How does a nanobody grip a surface where acidic side chains, greasy patches and exposed backbone lie side by side? Polar groups that lose their water need new partners, while nonpolar ones need a close fit. That is the problem posed by the strands, helices and loops at this site on the Na+-translocating membrane potential-generating system MpsC domain-containing protein from Peptoniphilus. All structures and binding effects here are computed, not measured.

Target sequence: MNSIIKKEEIKAREISDELMYYFFSENIHTFSIYVTFYEDHFIISARGKTKTPPKSVDDLMFIMNSKRMSEVEDYYDGILGFGHTGSDYNILGTLIDEASVTFEDEILNFVIRRNF

Starting nanobody, the first lead: QVQLVESGGGSVQAGGSLRLSCAASGQALSNLAAGWFRQAPGKEREGVAALSARLDVTYYADSVKGRFTVSLDNAKNTVYLQMNSLKPEDTALYYCAASDRKAVSFSGTKGYDYWGQGTQVTVSA

A model of the two together, with the target as the first chain:
Amino acid sequence: MNSIIKKEEIKAREISDELMYYFFSENIHTFSIYVTFYEDHFIISARGKTKTPPKSVDDLMFIMNSKRMSEVEDYYDGILGFGHTGSDYNILGTLIDEASVTFEDEILNFVIRRNF
Amino acid sequence: QVQLVESGGGSVQAGGSLRLSCAASGQALSNLAAGWFRQAPGKEREGVAALSARLDVTYYADSVKGRFTVSLDNAKNTVYLQMNSLKPEDTALYYCAASDRKAVSFSGTKGYDYWGQGTQVTVSA
Repeated sequence: MNSIIKKEEIKAREISDELMYYFFSENIHTFSIYVTFYEDHFIISARGKTKTPPKSVDDLMFIMNSKRMSEVEDYYDGILGFGHTGSDYNILGTLIDEASVTFEDEILNFVIRRNF
Repeated sequence: QVQLVESGGGSVQAGGSLRLSCAASGQALSNLAAGWFRQAPGKEREGVAALSARLDVTYYADSVKGRFTVSLDNAKNTVYLQMNSLKPEDTALYYCAASDRKAVSFSGTKGYDYWGQGTQVTVSA
């Protein structure tokens, strides 16, 4: 099929893994990840149940604001495919173009956009 | 640079409705996160509602959910806040804000670099 789509499927898995890693690092064990592919981008919505927003959300938001670096992201594709411990979320910013965070009704919700 | 001008504030009785407008210039709001904040006397500025067209996301604070609606008119480059079933506790100075940052928390002020001057909403009992 479209080789761009196949490559982007790998990126969606890596982003989802980093988001799952984040939820687990904050002891959030009830969550969902919803992925939608469009013609020229995909969106991931990750929703985790928690009583209060973790303080670490600020650190994650800072990291997600780092520049996307497609050359670096491709270099590590398929070799590691893992998240990091603690505050090692820096690969997430290199993979995404846009994100938002909300907290409402005991749900922490991230929405992430990546353009092909 | 983005410039934001709010309008539509005023006085209304409890149960009434108002629509606030925020006209933007400099950049298209369809490429930004945009939202409404408010500050009552003696209180900190708080998030009310926000949206991102690119993420297809809207946010509402718990206190306004079901009563307020945020929307975007791309042709006019204007974000609206439709406020229904207004209560005296909604009385505040309402601000429009926008962000061109990659990642934004919709409820917090930190990610918003562009602010309007505010428009007053007063709800009498």

Numbering is sequential along each chain, not by an antibody scheme. Residues belong to the nanobody unless marked as the target's.

Problem: CDR2's L55 lies against target E98 to S100 and V111 to R113. CDR3's F106 touches target S100 and T102, with a backbone hydrogen bond to target V101. What follows from L to K at position 55 and F to R at position 106?

Solution: A large predicted loss, with no reliable pose. Burying charge at either nonpolar contact could be responsible.

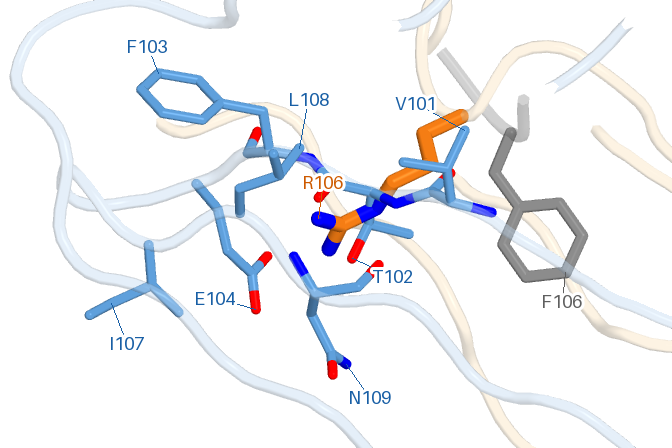
F to R at position 106, overlaid on the earlier pose near target V101 to E104, with the old side chain gray, the new orange and the target blue. Throughout, dashed lines are the polar contacts of just the one model drawn; the discussion ignores those that don't recur across predictions.

Problem: S107 in CDR3 makes no lasting target contact. What does S to G at position 107 do?

Solution: It is predicted to be tolerated, and the lead stays. Glycine makes no lasting contact either, so the hydroxyl seems dispensable.

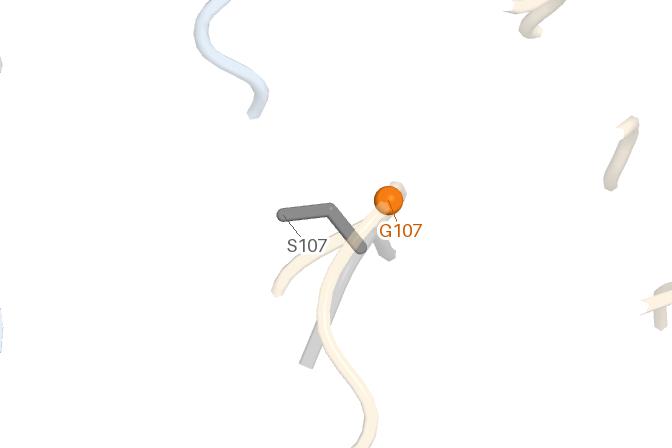
S to G at position 107, with no target residue close enough to draw.

Problem: L55 and F106 both rest on the target's strands. How do L to Y at position 55 and F to I at position 106 fare?

Solution: The variant scores far below the current lead and has no dependable pose. Tyrosine may be too bulky, or isoleucine's branching awkward.

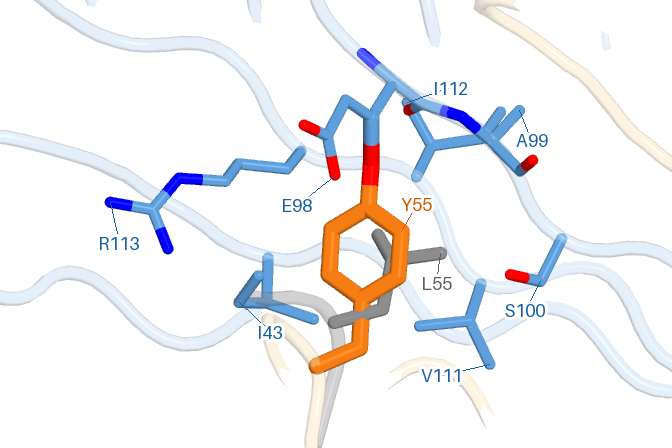
L to Y at position 55, near target E98 to S100 and V111 to R113.

Problem: CDR3's K102 touches target M64, N65, I96 and D97, and its side chain hydrogen-bonds to the backbone of target S66, G93 and I96. What about K to Y at position 102?

Solution: This is predicted to weaken binding sharply, and no convincing pose emerges. Lysine's slender chain probably delivers a positive charge among backbone carbonyls, which tyrosine cannot imitate.

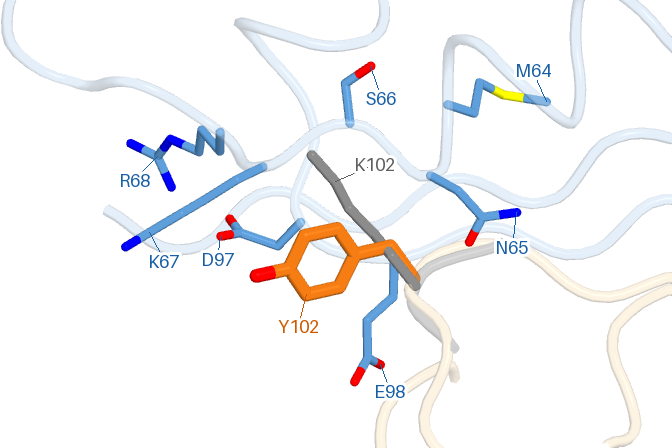
K to Y at position 102, near target M64 to R68, D97 and E98.

Problem: Beside K102, A103 touches target M64 and A99 and bonds through its backbone to target N65, while F106 lies on target T102. What comes of K to N at position 102, A to Y at position 103 and F to L at position 106?

Solution: The trio is predicted to be severely damaging, leaving the pose uncertain. Lost lysine bonds or crowding at 103 are plausible causes.

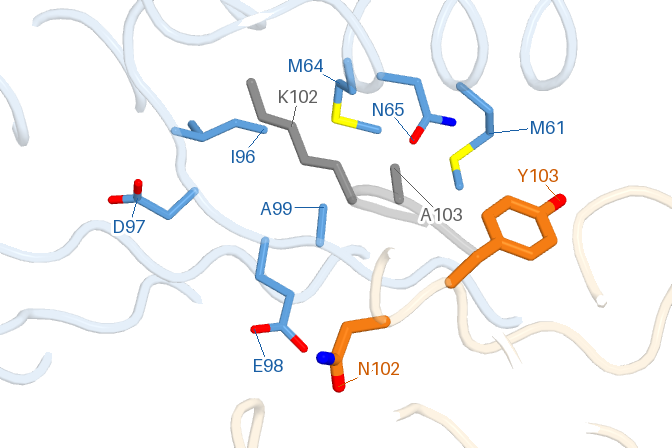
K to N at position 102 and A to Y at position 103, overlaid on the earlier pose near target M64, N65 and A99.

Problem: F106 touches target S100 and T102, whereas CDR3's G111 has no regular partner. What happens with F to L at position 106 and G to S at position 111?

Solution: A predicted gain makes this the current lead. L106 keeps the target V101 bond and T102 contact, and Y59 and Y60 now reach target E104. S111 stays off the target. Leucine may seat better, or serine may steady the loop.

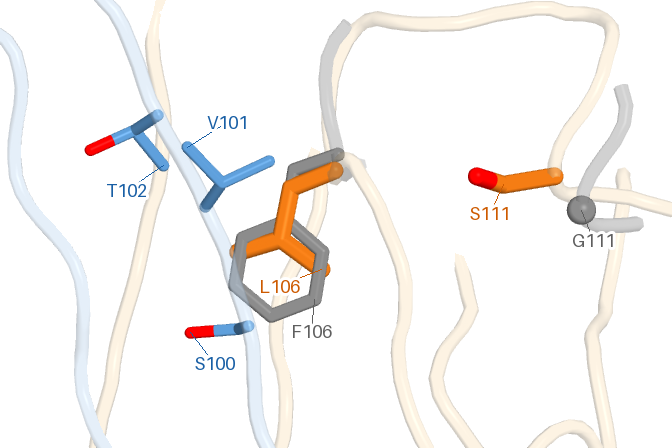
F to L at position 106 and G to S at position 111, with target S100 to T102.

Problem: CDR2's Y59 rests on target T102 and E104, CDR3's R101 grazes target N65, and A103 meets target M61 and M64. How do Y to F at position 59, R to F at position 101 and A to Y at position 103 fare?

Solution: They score far below the current lead, without a trustworthy pose. Tyrosine may overfill alanine's space, though the other mutations could contribute.

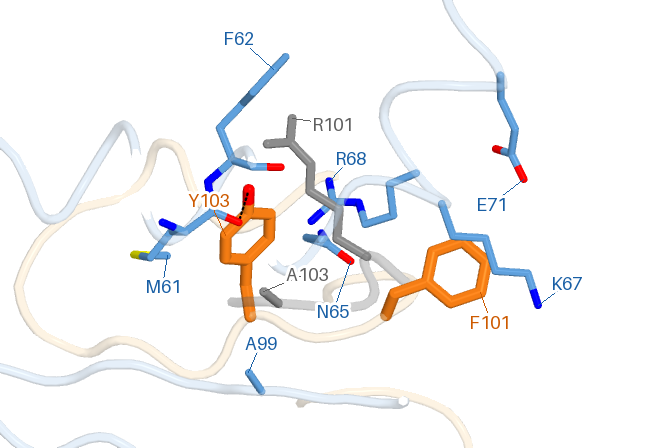
A to Y at position 103 and R to F at position 101, near target M61, N65 and R68.

Problem: A103 nestles against target M61 and M64. What does A to G at position 103 do?

Solution: It brings a large predicted loss. The pose shifts, and G103 bonds to target E98 instead of N65. Alanine's methyl probably both fills space and restrains the loop.

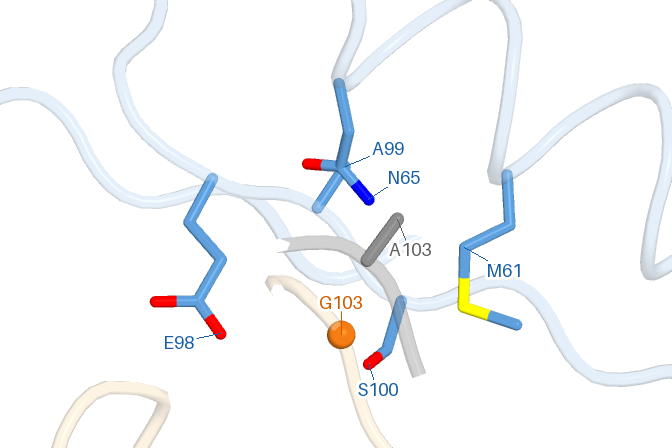
A to G at position 103 near target M61, N65 and E98, with the old binder overlaid on the new pose.

Problem: L106 touches target T102, while CDR3's K110 and S111 lack steady contacts. What follows from L to F at position 106, K to R at position 110 and S to G at position 111?

Solution: The set is predicted to weaken binding greatly. R110 forms a salt bridge with target D58, but Y59 and Y60 lose target E104. Undoing the earlier pair of mutations may explain this, although arginine's own effect is unknown.

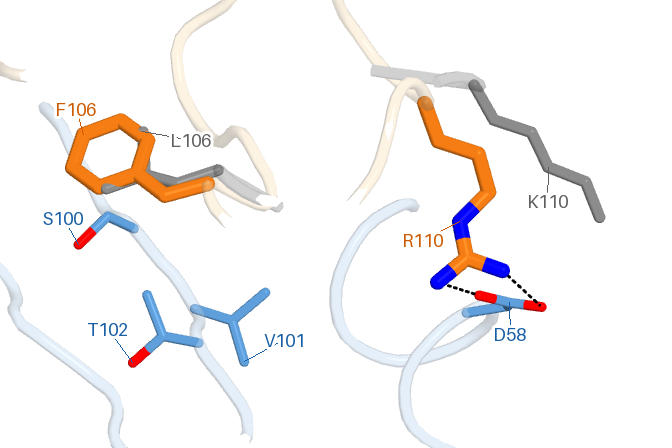
L to F at position 106 and K to R at position 110, with target D58 and S100 to T102.

Problem: Y59 lies across target T102 and E104. What about Y to Q at position 59?

Solution: This is predicted to be advantageous and becomes the current lead. Q59 still touches target T102 and hydrogen-bonds to the backbone of target F103. That bond may outweigh those lost by R54 and Y60.

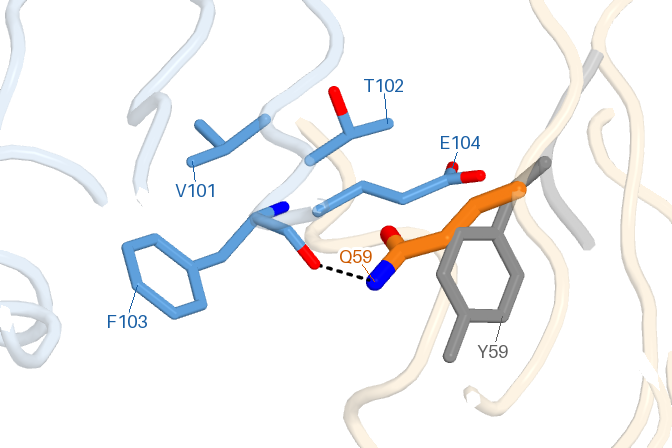
Y to Q at position 59, beside target V101 to E104.

Problem: CDR3's S105 brushes target M61 and V101, and L106 bonds to that valine's backbone. What comes of S to D at position 105 and L to I at position 106?

Solution: A large predicted loss, with no settled pose. Aspartate may be stranded beside nonpolar residues, and isoleucine may also fit poorly.

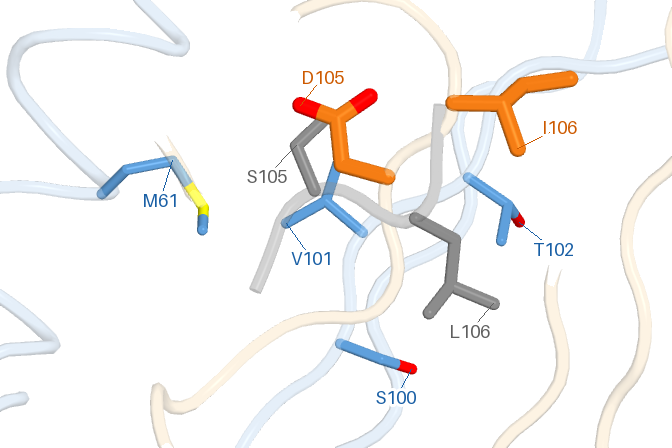
L to I at position 106 and S to D at position 105, overlaid on the earlier pose near target M61 and S100 to T102.

Problem: CDR2's S52 skims target E98, and Q59 bonds to target F103. How do S to T at position 52 and Q to R at position 59 fare?

Solution: The pair is predicted to be very damaging, and no reliable pose appears. Despite the acidic surroundings, either larger side chain might crowd the interface.

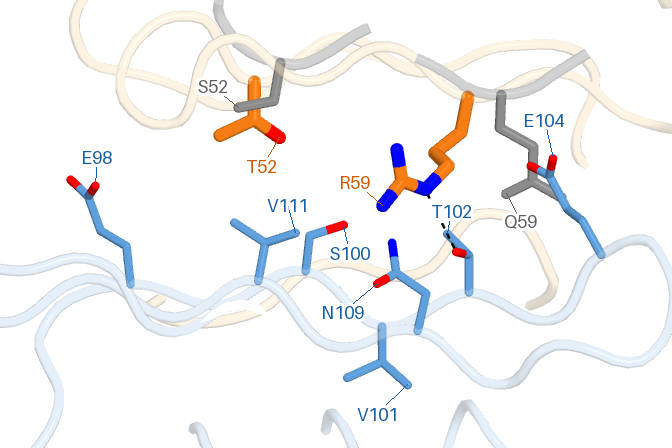
Q to R at position 59 and S to T at position 52, near target E98, T102 and E104.

Problem: A103 touches target M61 and M64, and CDR3's V104 pairs backbones with target A99 and V101. What happens with A to S at position 103 and V to D at position 104?

Solution: The variant scores far below the current lead, its pose unresolved. Aspartate favors strands less than valine and may disrupt the pairing, while serine adds polarity beside methionines.

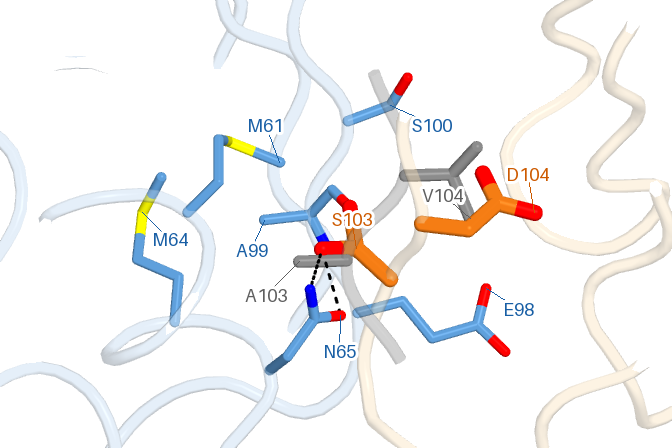
A to S at position 103 and V to D at position 104, near target M61, M64 and A99.

Problem: L55 covers target E98 to S100, and both it and CDR2's V57 touch target V111. What follows from L to I at position 55 and V to A at position 57?

Solution: They are predicted to weaken binding severely, with no credible pose. Both residues remain nonpolar, so shape probably matters.

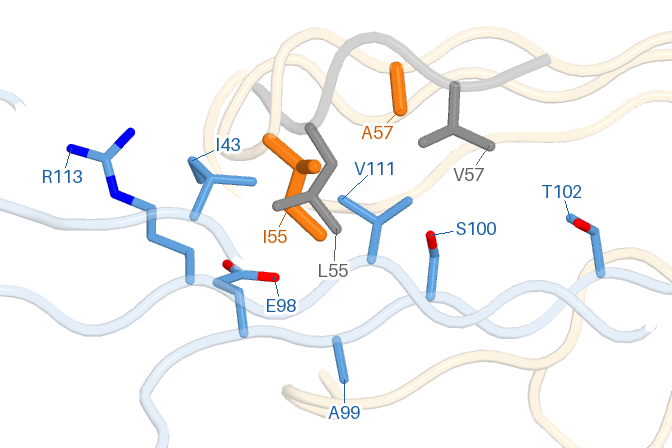
L to I at position 55 and V to A at position 57, near target S100, V111 and R113.

Problem: V57 sits against target V111. What does V to L at position 57 do?

Solution: Here the predicted loss is large. L57 still touches target V111, but the pose moves, perhaps pushed by the longer side chain.

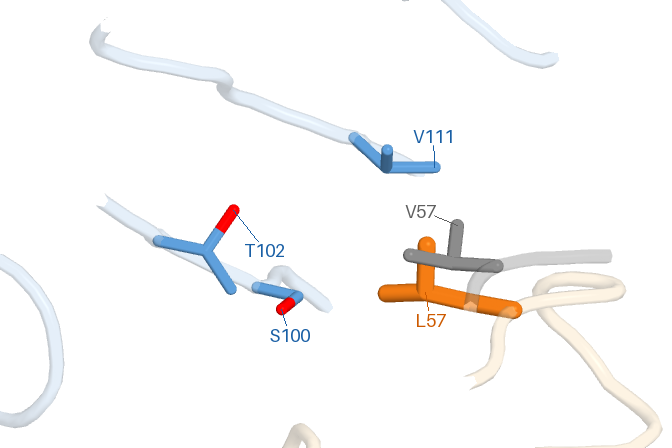
V to L at position 57, with target S100, T102 and V111.

Problem: Q59 bonds to target F103, S105 grazes target M61 and V101, and CDR3's G108 has no steady contact. What comes of Q to Y at position 59, S to L at position 105 and G to S at position 108?

Solution: Together they are predicted to strengthen binding and become the current lead. L105 settles onto target M61 and V101, Y59 and Y60 regain target E104, and S108 has no lasting partner. Since glutamine earlier scored above tyrosine, leucine's nonpolar packing is a likely contributor, though it is not tested alone.

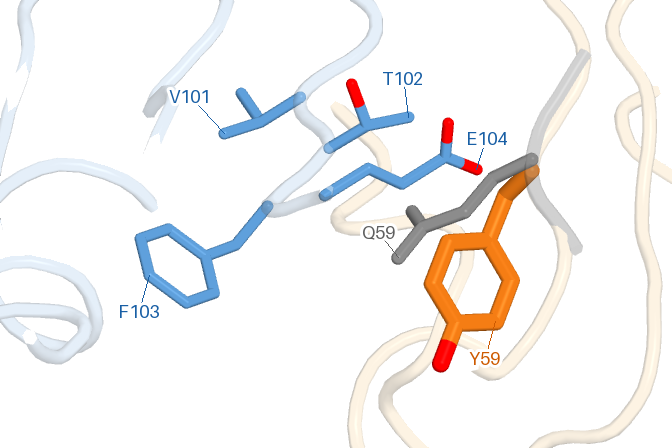
Q to Y at position 59, beside target V101 to E104.

Problem: K102 bonds to the backbone of target S66, G93 and I96, and A103 touches target M64. How do K to N at position 102 and A to N at position 103 fare?

Solution: They are predicted to be highly damaging, and the pose is lost. Asparagine likely lacks lysine's reach and charge, and may crowd position 103.

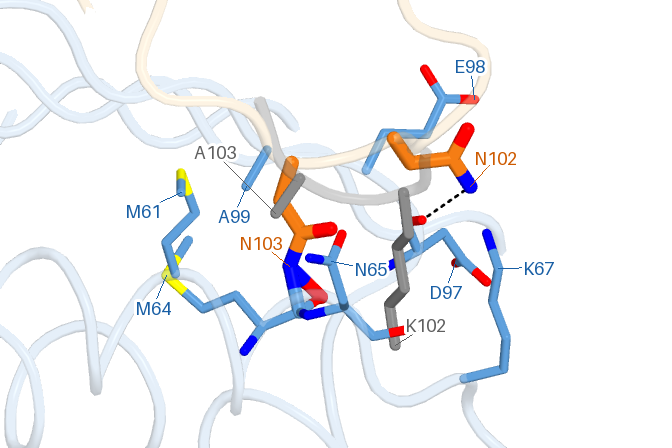
K to N at position 102 and A to N at position 103, near target M64, N65 and D97.

Problem: L106 rests on target T102. What about L to Y at position 106?

Solution: It scores below the current lead, which stays. Y106 adds packing and a hydrogen bond at target S100, but the salt bridge that K110 makes with target D58 in the lead disappears. The ring may nudge the loop out of place.

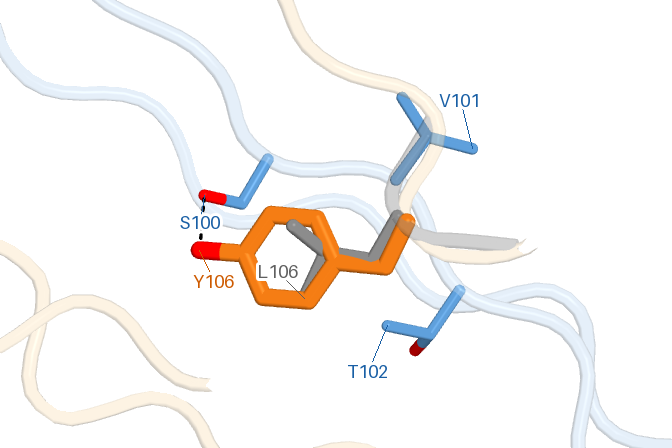
L to Y at position 106, with target S100 to T102.

The best design scores far above the start, and its predicted interface is confident. It carries S to L at position 105, F to L at position 106, G to S at position 108 and G to S at position 111.

Final sequence: QVQLVESGGGSVQAGGSLRLSCAASGQALSNLAAGWFRQAPGKEREGVAALSARLDVTYYADSVKGRFTVSLDNAKNTVYLQMNSLKPEDTALYYCAASDRKAVLLSSTKSYDYWGQGTQVTVSA

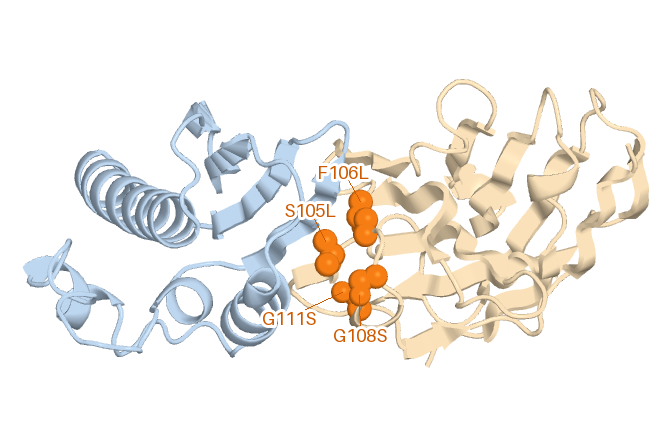
The final complex, with the target pale blue, the binder pale orange and side chains that differ from the start as orange spheres.

What does this target want? The predictions favor a CDR3 that pairs its backbone with target A99 and V101 through positions 102, 104 and 106. They favor lysine at 102 to reach the target's backbone, alanine at 103 against target M64, and leucines at 105 and 106 for target M61, V101 and T102. In CDR2, L55 and V57 supply a close nonpolar fit around target V111, and position 59 takes tyrosine or glutamine. R54, K65 and K110 form modelled salt bridges with the target's acidic residues.

The predictions argue against replacing K102, glycine at 103, leucine at 57 and tyrosine at 106. Less certainly, because these mutations come only in combinations, they disfavor bulk at 103 and charge at 55 or 104 to 106.